# Fitting a minibinder to an eCIS core domain-containing protein

The target was an eCIS core domain-containing protein from Sphingomonadales, possibly a single domain of it. Its site combined hydrophobic helical surfaces and neighboring strands with several arginines. The binder was an 86-residue minibinder with three helices.

Target sequence: MSAHSNHMRSLTPGEIALCRGVFPDALPYEDVRLCDGPAVNDLAERAFHNRNTAITLRRTIYFRVRYCRDFAHAGDEARRLFLHEMTHVWQWRTLGVPRFLLRYGRELAGCRLDAAAMYRYEGDPRPFSRCRLEAQAEMVGDYQRPSLRPLIAPRLQGTGLYGL

Starting binder: MDEDLDEILRRAFEYLKEHGIHFDYDVDDFDFGNLSDEELEALLEELFKVVYPEVDGEISPEDFEKIKEMMRFLFRAAKEEAREER

All complexes were modelled, and every binding outcome is a prediction drawn from them. Each candidate was made from, and compared with, the best design so far, called the parent.

## 1. M71Y

M71Y was strongly disfavored by the calculation. In the parent, M71 of binder helix 3 lay against target G105. Glycine lets a partner approach closely, so a rigid tyrosine ring may have been too bulky there, although no reliable placement of the binder emerged to confirm this.

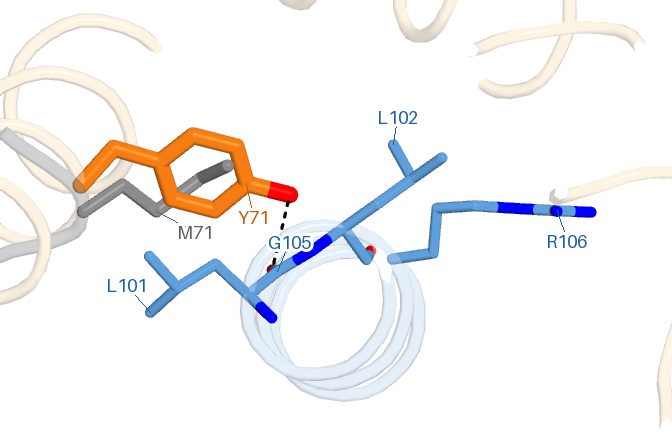
M71Y near target L101, L102, G105 and R106, with the old side chain gray, the new one orange and target residues blue. The close-ups each come from a single predicted structure, whose polar contacts are dashed; the discussion ignores those that don't recur across predictions.

## 2. E54D

With E54D, the modelled interaction became weaker. The binder's loop glutamate had rested against target R106 and formed a salt bridge with it, whereas aspartate only grazed it. The charge was unchanged, which suggests that the shorter side chain lacked the reach.

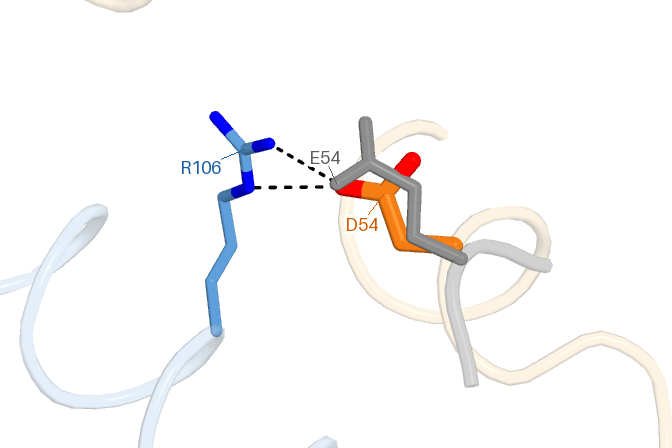
E54D beside target R106.

## 3. E81I

The calculation strongly disfavored E81I. On binder helix 3, E81 had made a salt bridge with target R58 and a hydrogen bond to target T60. Isoleucine could make neither and leaned on target L57 instead. That contact, and a new one between binder L5 and target R106, apparently could not replace the polar interactions.

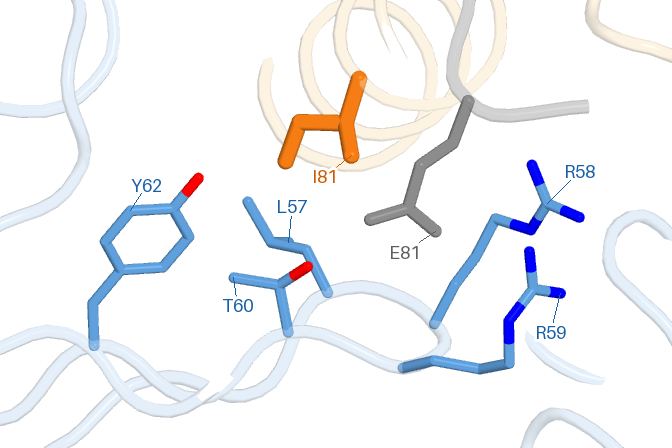
E81I among target L57, R58, T60 and Y62.

## 4. L5R

L5R made the modelled interaction much weaker. The leucine, on binder helix 1, had nestled among target R99, L102 and R103. The mutant could not be placed with confidence, but a positive charge between target arginines would plausibly be repelled.

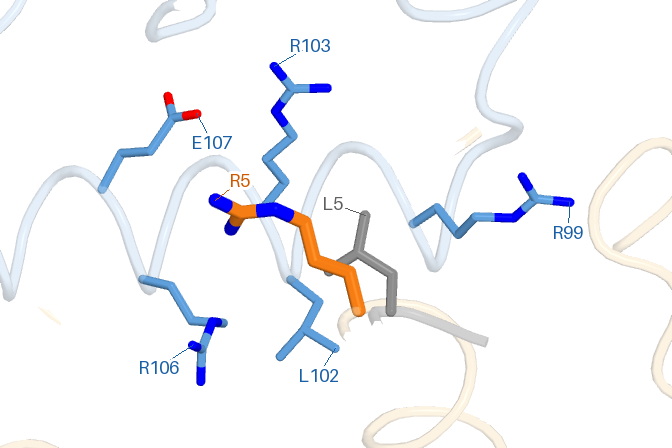
L5R near target R99, L102, R103 and R106.

## 5. F75L

F75L was favored by the calculation and became the parent. The phenylalanine on binder helix 3 had touched target V97 and L101, while leucine kept only L101. Elsewhere, binder F73 reached target I55, and binder E81 gained a hydrogen bond to the backbone of target T60. The smaller side chain may have let the helix settle better against the strands.

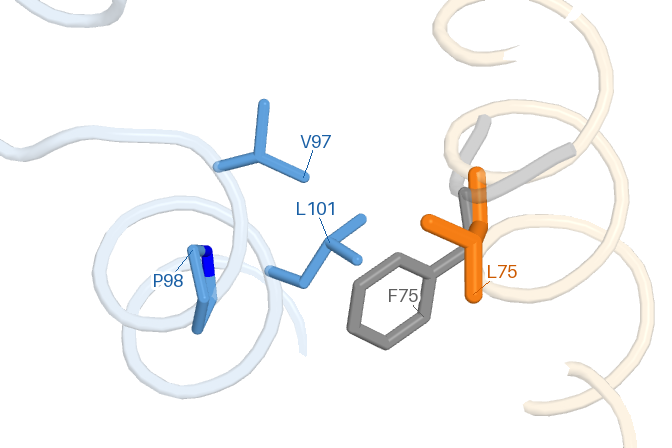
F75L beside target V97, P98 and L101.

## 6. D6E/E58R/E81Q

The modelled interaction weakened with D6E/E58R/E81Q. Binder E6 kept the salt bridge to target R99, and binder R58 kept a backbone hydrogen bond to target R112, each adding packing against its partner. Binder Q81 lost the salt bridge to target R58 but still hydrogen-bonded to T60, and now also to the L57 backbone. Placing arginine beside arginine may have been costly, but no mutation was isolated.

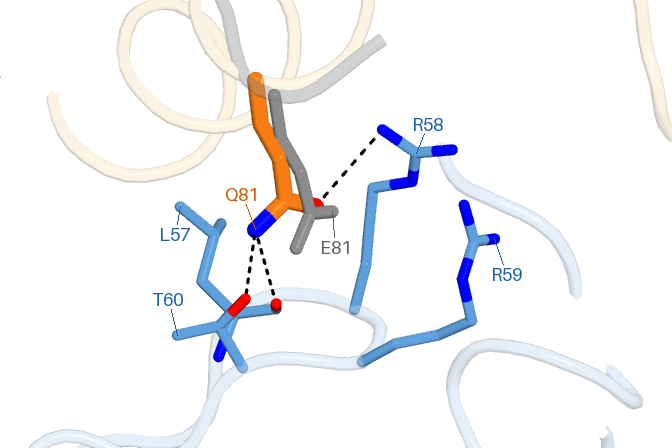
E81Q among target L57, R58, R59 and T60.

## 7. E54H/F73E/E81D

E54H/F73E/E81D was heavily disfavored. Binder F73 had covered target A39, N41, L43, I55 and L57; glutamate retained only L43 and a hydrogen bond to N41. Binder D81 hydrogen-bonded to target T60 and Y62 but lost the R58 salt bridge. Binder H54 merely brushed target R106, though E54 had no stable contact in this parent either. Putting a charge on a largely hydrophobic patch was one likely cost.

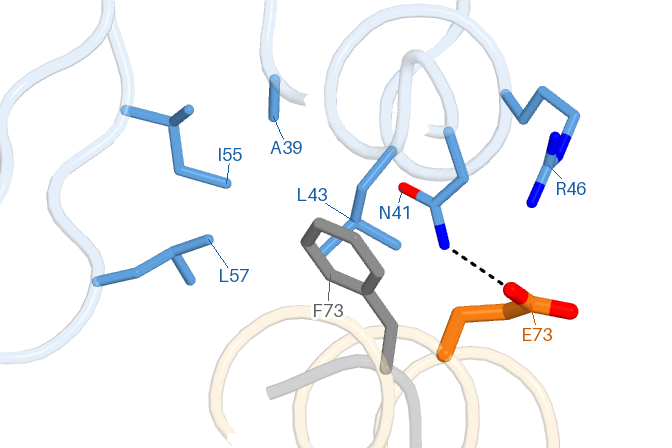
F73E near target A39, N41, L43, I55 and L57.

## 8. F30N/M70A/A77M

F30N/M70A/A77M gave a far weaker modelled interaction. In the parent, binder loop residue F30 met target P98, while M70 and A77 on helix 3 met target A44 and L57, respectively. The candidate had no trustworthy docked arrangement. Lost hydrophobic surface at binder positions 30 and 70, or crowding at 77, could each have contributed.

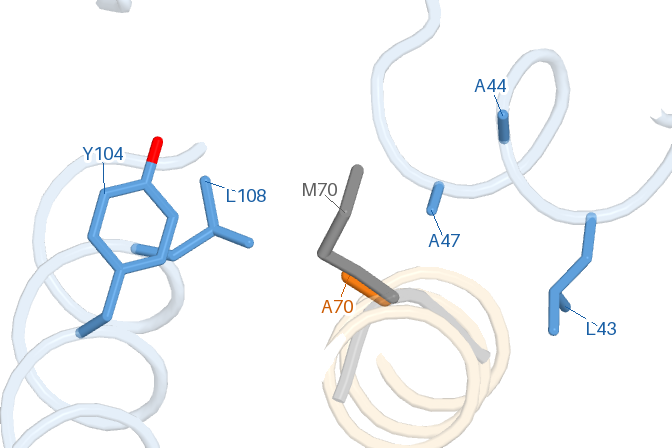
M70A near target L43, A44, A47, Y104 and L108.

## 9. D28K/L75S/E81V

The calculation came out firmly against D28K/L75S/E81V. Reversing the charge at binder loop position 28 removed a salt bridge to target R99. Binder S75 scarcely reached target L101, and binder V81 traded the polar bonds with target R58 and T60 for contact with L57. The last change echoed E81I, but all three plausibly hurt.

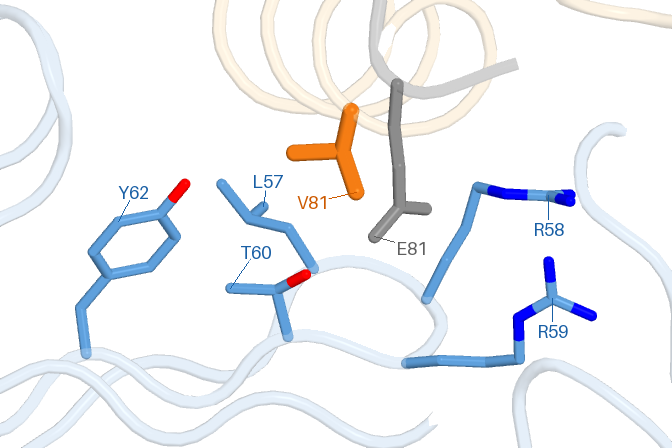
E81V among target L57, R58, T60 and Y62.

## 10. L5M/D28N/I59V

For L5M/D28N/I59V, the modelled interaction was much weaker. Binder M5 added target R99 to its contacts with L102 and R103. However, neutral binder N28 lost the R99 salt bridge, and V59, in a binder loop, kept target A109 but no longer reached R112. These losses may have outweighed the extra packing.

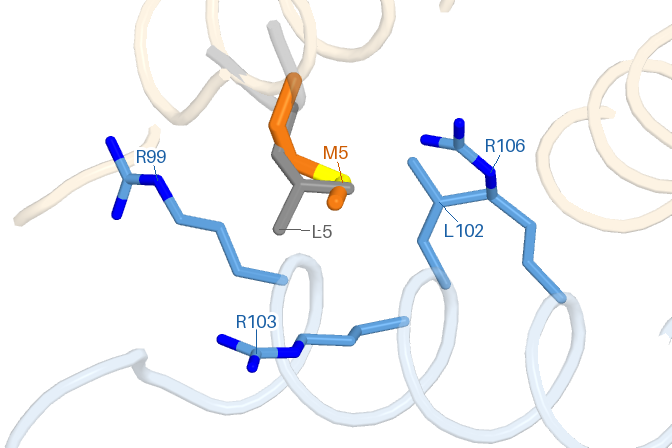
L5M near target R99, L102, R103 and R106.

## 11. L43F/I67V/E81Q

L43F/I67V/E81Q strengthened the modelled interaction, and all three mutations were carried forward with F75L. On binder helix 2, F43 reached target P98, where leucine had made no lasting target contact. On helix 3, V67 kept target L108, A109 and L113 and added G105, perhaps because a smaller residue allowed a closer approach.

Binder Q81 again gave up the salt bridge to target R58, while hydrogen-bonding to T60 and the L57 backbone. That bridge was thus dispensable in this setting. Since E81Q also appeared in disfavored candidate 6, its own contribution remained uncertain.

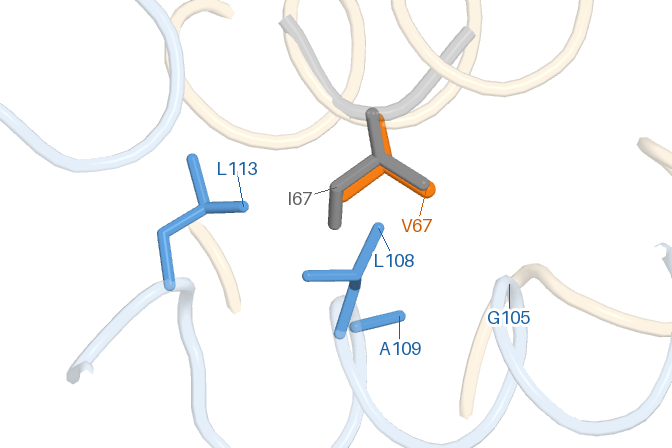
I67V among target G105, L108, A109 and L113.

## 12. D2R/M70L/A82M

D2R/M70L/A82M was strongly disfavored by the calculation. Binder position 2 made no persistent target contact with either side chain. Binder L70 kept target L108 but exchanged A44 for F48. Binder M82, on helix 3, pressed against target V97 and R58, while binder F32 lost R58 and gained P98. The methionine may have displaced F32, but the contacts did not identify a clear cause.

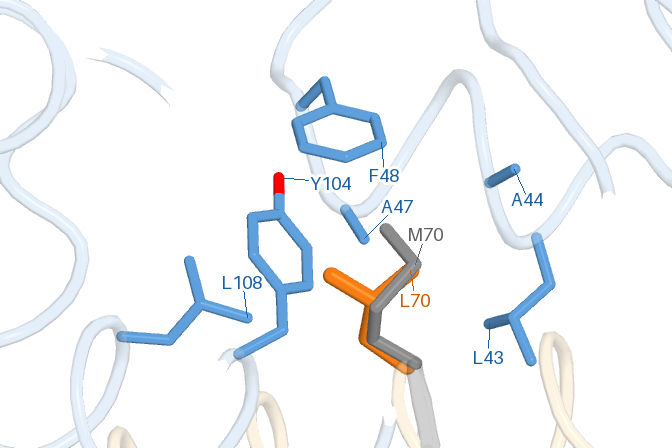
M70L near target A44, A47, F48 and L108.

## 13. L9M

L9M sharply weakened the modelled interaction. On binder helix 1, methionine touched the same target residues as leucine: P98, R99 and L102. Yet binder V27 lost its contact with target R99 and binder D28 its salt bridge there, although binder D2 gained one with target R103. Leucine's branched shape may have helped hold R99 and the binder loop together.

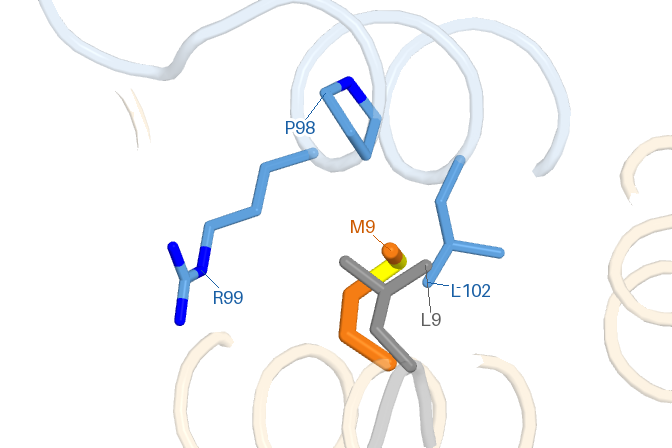
L9M beside target P98, R99 and L102.

## 14. E3L

E3L left the modelled interaction essentially unchanged and was not kept. The glutamate on binder helix 1 had no regular target partner, and leucine only skimmed target R106. This position probably lay too far out to matter much.

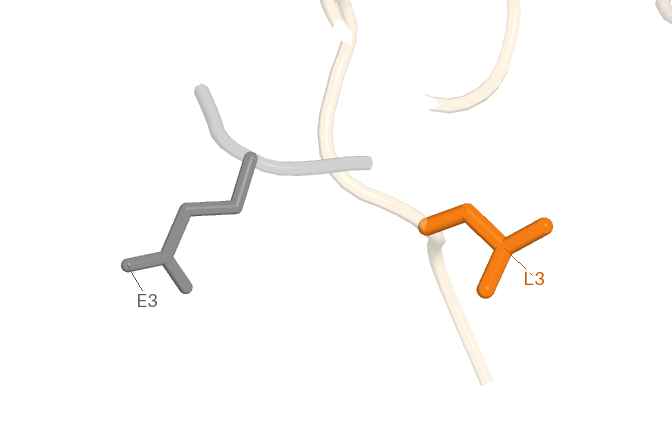
E3L, with the old binder laid onto the new pose and no target residue close enough to be drawn.

## 15. L44P/L75N/A78V

The calculation heavily disfavored L44P/L75N/A78V. Proline removed binder position 44's faint contact with target L101 and may have distorted helix 2. Binder N75 set a polar amide against L101, while binder V78 added target W92 and V97 to its contact with R58. The binder shifted, and its V27, D28 and F32 lost their contacts with target R99 or R58. Any of the mutations might have caused the shift.

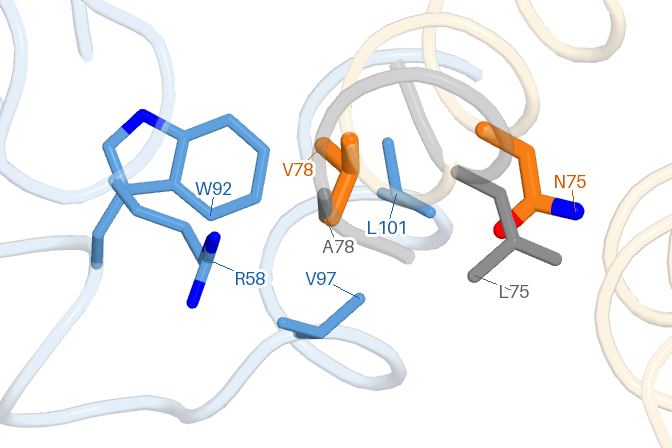
A78V and L75N near target R58, W92, V97 and L101.

## 16. L47I

L47I was neither favored nor disfavored to any real degree, so the parent stayed. This residue on binder helix 2 switched from target L101 to L102, and binder V67 lost target G105. Exchanging one hydrophobic contact for another appeared to be roughly even.

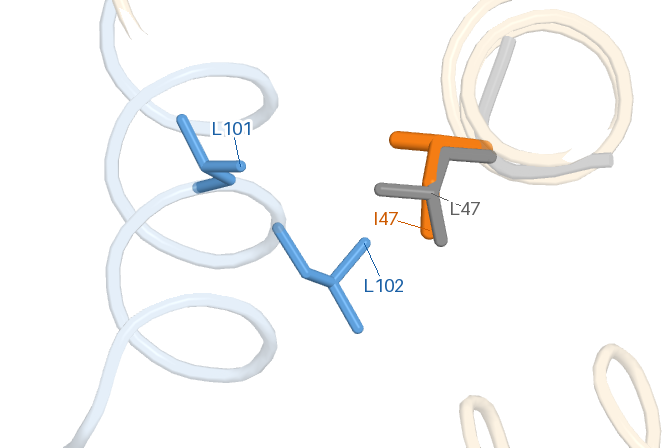
L47I beside target L101 and L102.

## The resulting design

The best design was candidate 11, carrying L43F/I67V/F75L/E81Q. Its modelled interaction was far stronger than that of the starting binder, and its interface was predicted with confidence.

Final binder: MDEDLDEILRRAFEYLKEHGIHFDYDVDDFDFGNLSDEELEAFLEELFKVVYPEVDGEISPEDFEKVKEMMRFLLRAAKEQAREER

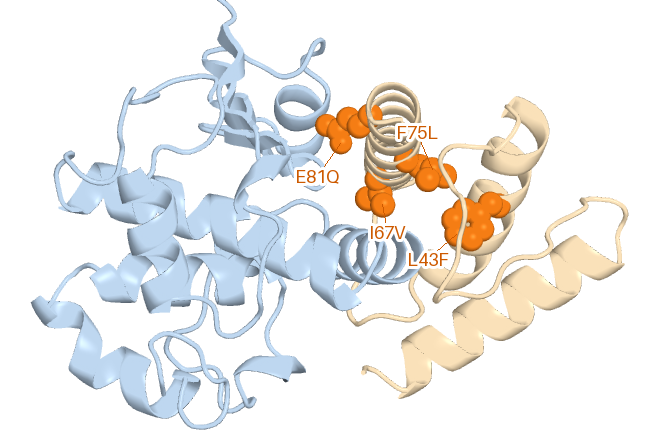
The whole final complex, with the target pale blue, the binder pale orange and side chains that differ from the start as orange spheres.

## What the target wants from a binder

The predictions favored closely fitted hydrophobic side chains along the target helix running from V97 to A109. Binder L5, L9, F30 and F43 covered the region around target P98 and L102, while V67, M71, L74 and L75 lay along L101 to A109. Size mattered: leucine was preferred to phenylalanine at binder position 75 and to methionine at 9, and methionine to tyrosine at 71. Binder M70 and F73 extended the coverage to target L43, A44 and L57, though they were changed only in combinations.

Around this core, the favored designs placed acidic residues by target arginines: binder D6 and D28 at R99, and binder E85 at R58 and R59. At binder position 81 they had glutamate or glutamine, each able to hydrogen-bond to target T60.

The calculations argued against arginine at binder position 5, a purely hydrophobic residue at 81 and shortening the acid at 54. With less certainty, because other mutations came along, they also argued against polar residues at 73 or 75 and removing the negative charge at 28.